Q: The target is a general stress protein from Bacilli, or possibly one domain of it: MADVVVRDFKDRLDNNRLNEKGQTYPHEGLEVTEERKQELRDKGYTAHVADEANDKEDGEEPKEFPFHKGGGHYLLSNGESVKGKDEAIEAEEKLKAGE

The starting design is a 94-residue minibinder: PSVSDMMDAVAEVLDANEELYDALWDVAEEEGDEEGLDALDAYENNIYSRELVIYVGRVLKRNPEVRRRFVAAPGGEALFRDLVATVDRVDAAS

Folding the sequences together gives this model.
Amino acid sequence: MADVVVRDFKDRLDNNRLNEKGQTYPHEGLEVTEERKQELRDKGYTAHVADEANDKEDGEEPKEFPFHKGGGHYLLSNGESVKGKDEAIEAEEKLKAGE
Amino acid sequence: PSVSDMMDAVAEVLDANEELYDALWDVAEEEGDEEGLDALDAYENNIYSRELVIYVGRVLKRNPEVRRRFVAAPGGEALFRDLVATVDRVDAAS
């Protein structure tokens, strides 16, 4: 899930990296908290791009679980996301067992 | 020096001088400068901005007491000149 930079800024939490207007935030390979993403939106440095995955989840369900969302994150059948393939497989097995 | 270089330099000065940061905050509050407050708040939250550089430069141009504190820091005189030059370029382009 990515945002777009709307005002240039340097990110002290990312080694003073200059984020220029029009770039994607976070950049490829950087992991950030949702809190940080929301903070940058709130302060007007980034804007949320309509998340095609979220829109598809609202109107279309993945056919199999755990579903690889990208970046090592997996969506479970209960709507939760888990990081790590092995962890996601384990969690989905528990969900199926507790039907 | 680039605006990017000046973001780094200003942040280093403010990191090293909490009293200077407080003085800049007080000026913004006293003058009702919401853009200045927003830029300082962003700095406090690990976000360096062009707006911070411009705000600091503008305060230093008009406030002798804040300027005196700023230029007393190591390298502060040279940075002050760079900030004023940057603000002057921005103002001329407006």

Where do they meet?

A: The target offers strand residues F9 and K10, loop residues R7, D8, R12, L13 and Y45, and a helix bearing R36, E39, L40 and K43. A short binder strand pairs with the target's backbone, flanked by helices that form salt bridges. All structures and binding effects here come from prediction, not from laboratory experiments.

Q: What does M7Q+D41E+I47K do?

A: It scores far below the starting design, with no reliable pose. Originally, binder M7 packs against target K10, D41 pairs with target K43, and strand residue I47 rests on target F9, L40, K43 and Y45. A charge in that largely hydrophobic patch is a plausible culprit, though no mutation is isolated.

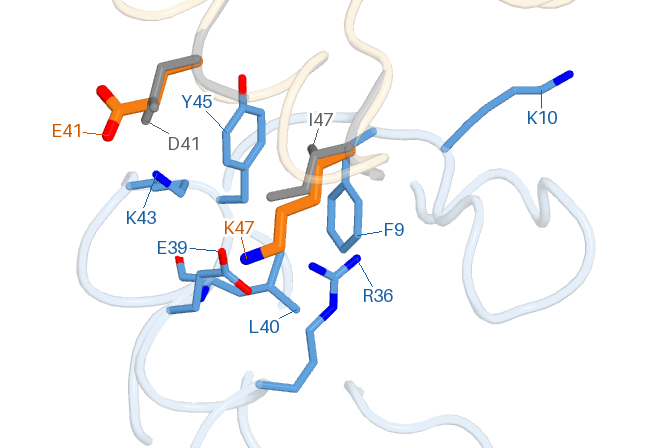
I47K and D41E overlaid on the earlier pose near target F9, L40, K43 and Y45, with old side chains gray, new ones orange and target residues blue. Each close-up shows one of several predicted models, with close polar atoms joined by dashes; the text goes by what most predictions agree on, which may be fewer bonds.

Q: How about D8E+A11E+N46H?

A: This mutant scores below the start. In the binder's first helix, E8 keeps the salt bridge to target K10 and reaches target N16, while E11 gains a bridge to target R12. In the loop, H46 preserves the asparagine's contacts. The contacts leave the drop unexplained.

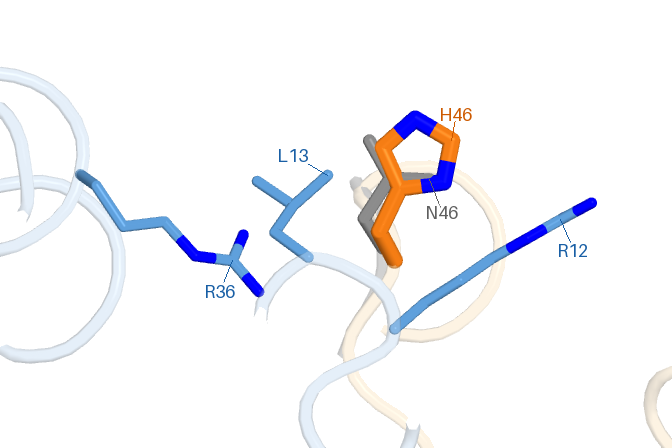
N46H beside target R12, L13 and R36.

Q: And D8E+N46I+I47F?

A: It scores far below the start, and its placement is uncertain. Binder N46 normally makes backbone hydrogen bonds to target R12 and R36. A branched isoleucine might strain that loop, or phenylalanine might crowd the neighbouring patch.

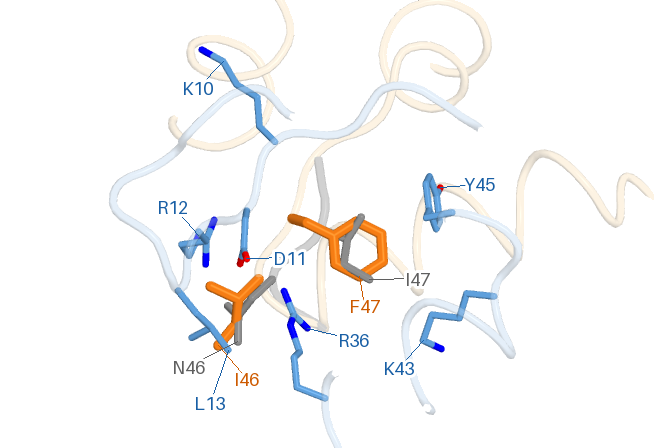
I47F and N46I overlaid on the earlier pose near target R12, R36 and Y45.

Q: What happens with Y43F+Y48V?

A: The pair scores above the start and becomes the working design. In the binder's third helix, F43 packs against target R12, which the tyrosine only grazed. V48 gives up a hydrogen bond to R12 and packing on target K10, but retains the backbone pairing with K10 and packing on R12. Binder M7 also reaches target F9. Valine's preference for strands may help.

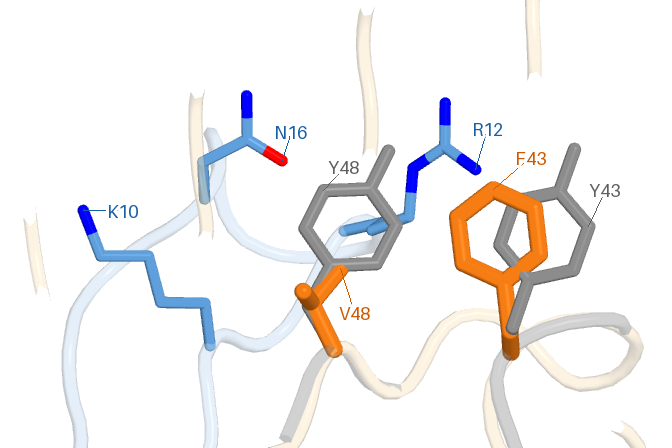
Y48V and Y43F near target K10, R12 and N16.

Q: What about F43Q+I47Q?

A: It scores far below the working design, and no dependable pose emerges. Polar amides replace the ring against target R12 and the isoleucine against target F9, L40 and Y45, probably serving that hydrophobic patch poorly.

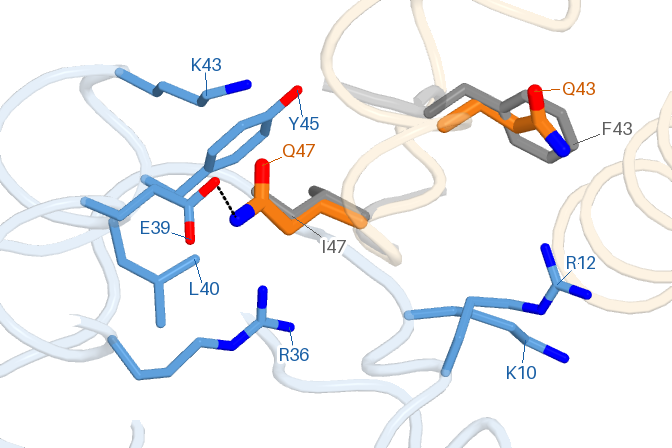
I47Q and F43Q near target R12, L40 and Y45.

Q: How does D15K+I47V fare?

A: It scores below the working design. Binder D15, in the first helix, had a salt bridge to target R12; lysine puts a like charge there instead. The shorter V47 still touches target F9 and Y45 but loses L40. Either change could be costly.

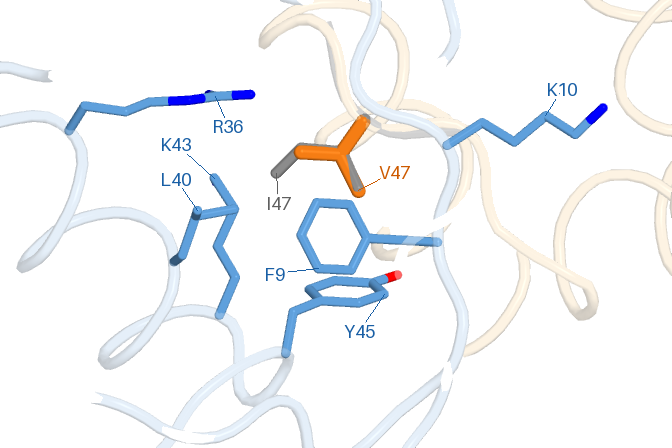
I47V among target F9, L40 and Y45.

Q: And N46W+I47Q+E51Q?

A: The mutant scores far below the working design, without a trustworthy pose. It adds bulk to the binder's loop, makes position 47 polar again, and removes the charge that pairs the fourth helix with target R7. Their separate effects are unknown.

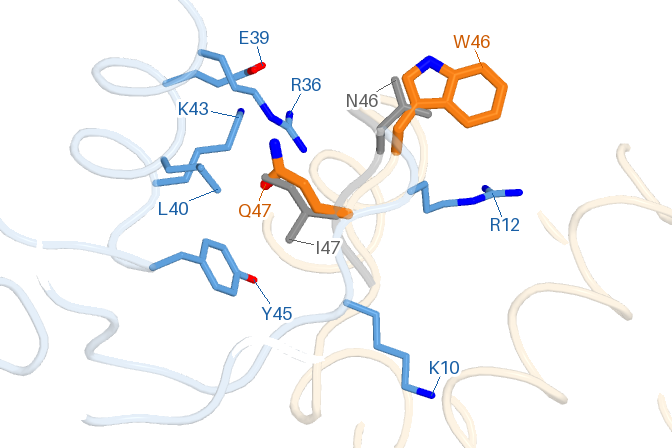
I47Q and N46W overlaid on the earlier pose near target R12, R36 and L40.

Q: What does N45D+E51D do?

A: It scores about level with the working design, which stays. At the end of the binder's third helix, D45 keeps the backbone hydrogen bond to target R36 and gains a salt bridge to target K43, but sits near the like-charged target E39. These effects may cancel. D51 still pairs with target R7.

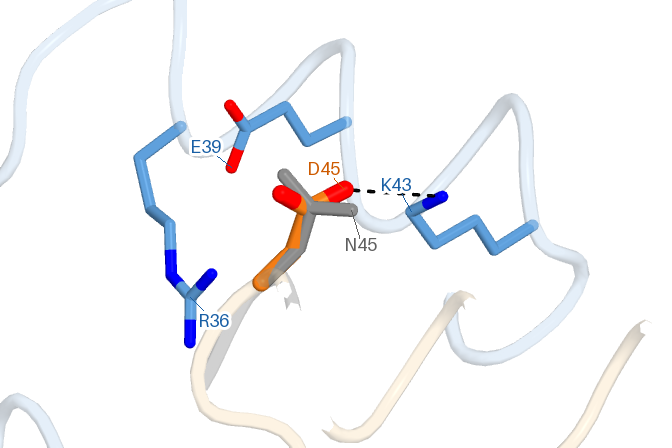
N45D beside target R36, E39 and K43.

Q: What comes of F43L+N46D+R68E?

A: The score is essentially unchanged, and the mutations are not kept. L43 only brushes target R12, where phenylalanine packed. D46, shaped much like asparagine, retains the contacts with target R12, L13 and R36. Binder position 68 makes no lasting contact either way.

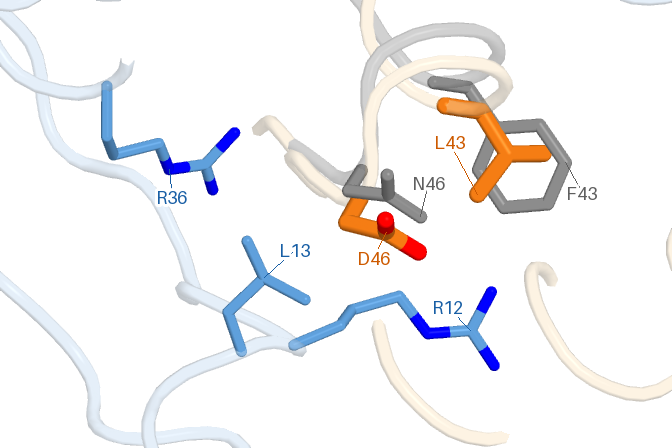
N46D and F43L near target R12, L13 and R36.

Q: How about S49L+E51Q?

A: This one scores below the working design. On the binder's strand, L49 adds target F9 to the serine's contact with target Y45, while neutral Q51 loses the bridge to target R7. The pose shifts: binder W25 meets target G71 and H73, but binder M7 leaves target F9 and binder A42 leaves Y45. Added bulk or the lost charge could be responsible.

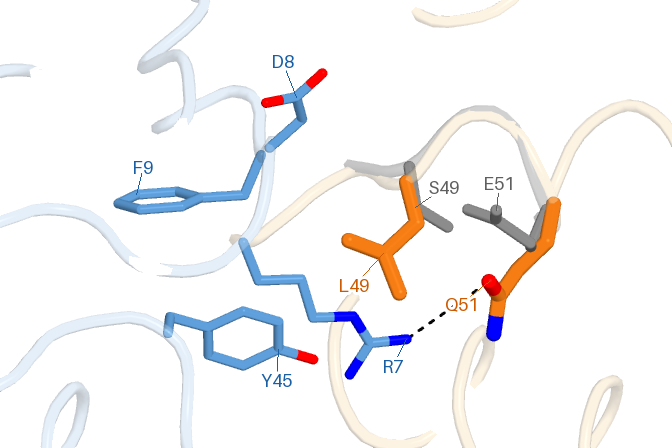
S49L and E51Q near target R7, F9 and Y45.

Q: And E12N+N17S+N45H?

A: It scores above the working design and replaces it. H45 repeats the asparagine's contacts with target R36, E39 and K43, and binder positions 12 and 17 have no steady target contact before or after. Binder R50 regains a salt bridge to target D8, but the source of the gain is unclear.

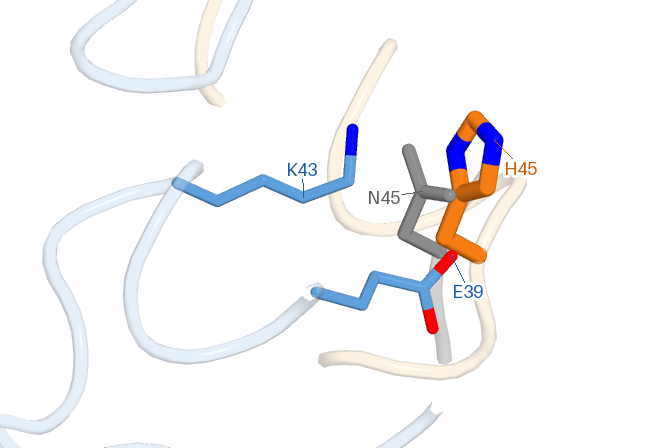
N45H beside target E39 and K43.

Q: What happens with I47L+R50Y?

A: The pair scores below the working design. L47 keeps target F9, L40 and Y45 and adds R36, yet binder N46 loses its backbone hydrogen bond to R36, and binder M7 loses F9. Y50, in the fourth helix, cannot replace the salt bridge to target D8. Leucine's different branching may unsettle the fit.

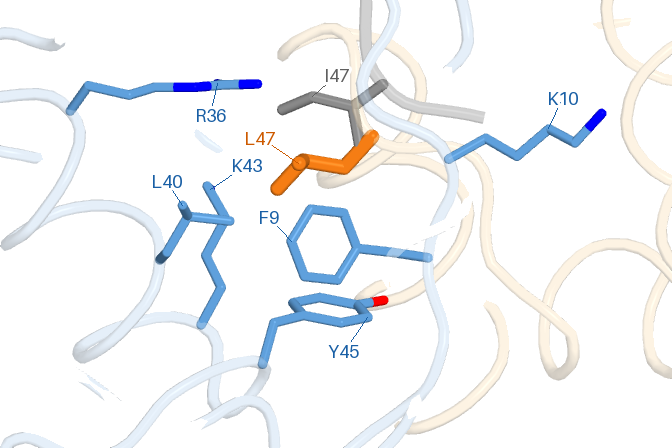
I47L among target F9, R36, L40 and Y45.

Q: What about F43Y+H45N?

A: Restoring these starting residues scores about the same, so F43 and H45 remain. Y43 again only grazes target R12, N45 matches the histidine's contacts, and binder I47 picks up target K43. This suggests the earlier gains owe more to the accompanying mutations.

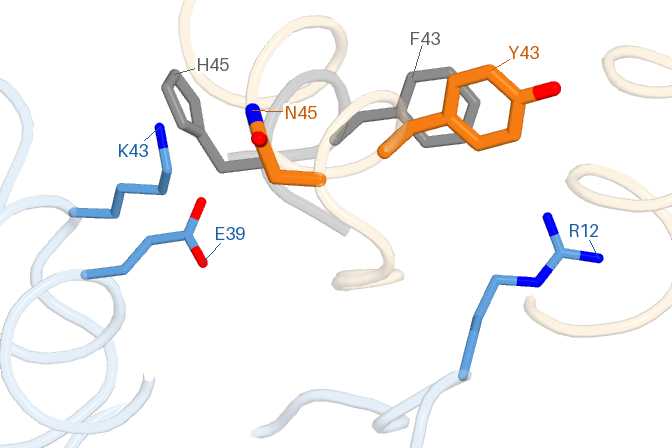
H45N and F43Y near target R12, E39 and K43.

Q: How does A9G+A78T+R81D fare?

A: It scores above the working design and is carried forward. These positions, in the binder's first and sixth helices, have no steady target contact before or after, and the bridge from binder R50 to target D8 disappears. The contacts do not explain the improvement.

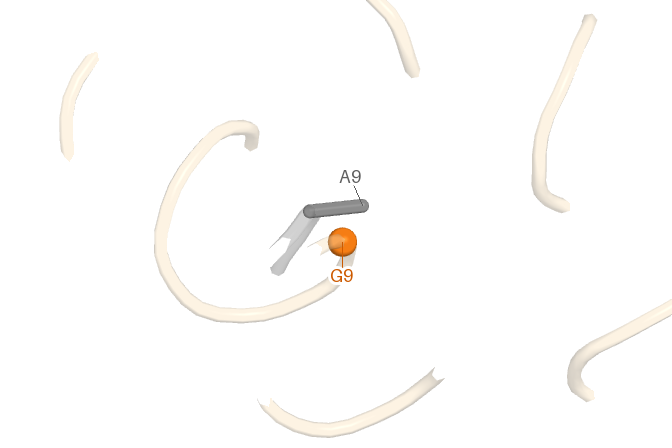
A9G, with no target residue close enough to draw.

Q: And F43Y+N46V+I47M?

A: It scores far below the working design. Y43 loosens against target R12, V46 retains the loop's contacts, and M47 extends to target E39 and K43 while keeping F9, L40 and Y45. Binder A11 and N12 also reach R12. Since F43Y was tolerated earlier, branched valine in the loop or flexible methionine in the strand is more suspect, though the contacts show no clear cause.

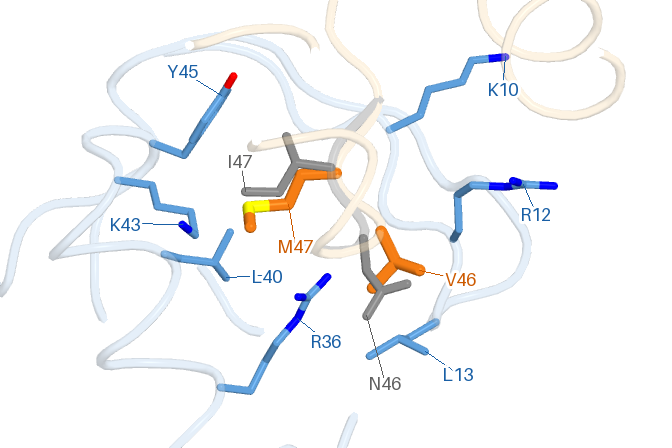
I47M and N46V near target R12, R36, L40 and Y45.

Q: What does A23S+E51D+T86Y do?

A: The mutant scores below the working design. D51 keeps the bridge to target R7, and binder positions 23 and 86 stay out of steady contact. Binder R50 regains target D8, but binder S4 loses its backbone hydrogen bond to target K10 and binder M7 loses target F9. E51D was tolerated before, so the other mutations may act indirectly.

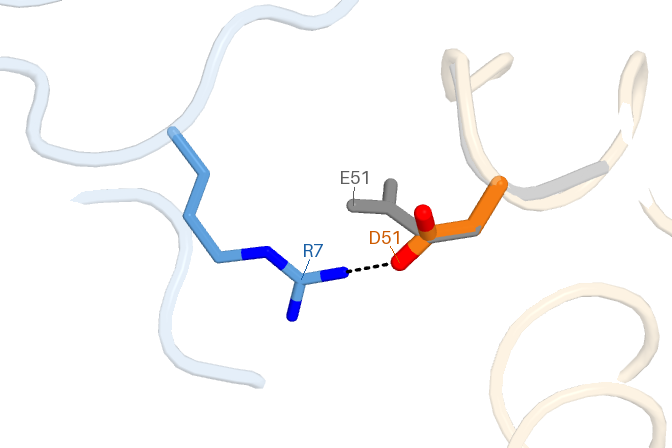
E51D beside target R7.

Q: Which design is best overall?

A: The one carrying A9G+E12N+N17S+Y43F+N45H+Y48V+A78T+R81D. It scores far above the start, with a confidently predicted interface: PSVSDMMDGVANVLDASEELYDALWDVAEEEGDEEGLDALDAFEHNIVSRELVIYVGRVLKRNPEVRRRFVAAPGGETLFDDLVATVDRVDAAS

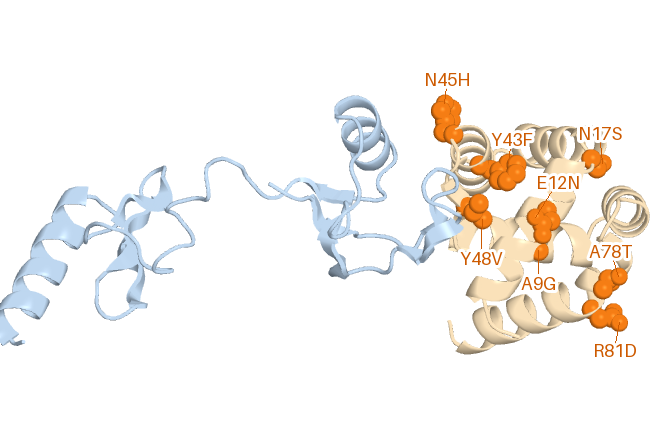
The final complex, target pale blue and binder pale orange, with side chains that differ from the start as orange spheres.

Q: What does this target want from a binder?

A: The predictions favor a short strand with isoleucine at binder position 47, against target F9, L40 and Y45. Every mutant replacing it scores lower, even with hydrophobic substitutes, although all carry other mutations too. On either side, binder N46 and V48 pair with the backbone of target R12 and K10. Asparagine or aspartate suits position 46, valine suits 48, and a small serine suits 49.

Around this core, the predictions favor acidic binder residues at 8, 15, 41 and 51, facing target K10, R12, K43 and R7 respectively, with binder S4 and M7 also against K10. Binder positions 43 and 45 tolerate some variety, and the R50 bridge appears dispensable.

They disfavor polar or charged side chains at binder position 47, bulky or branched ones at 46, a positive charge facing target R12, and loss of the acid facing target R7. Extra contacts alone do not ensure better predicted binding.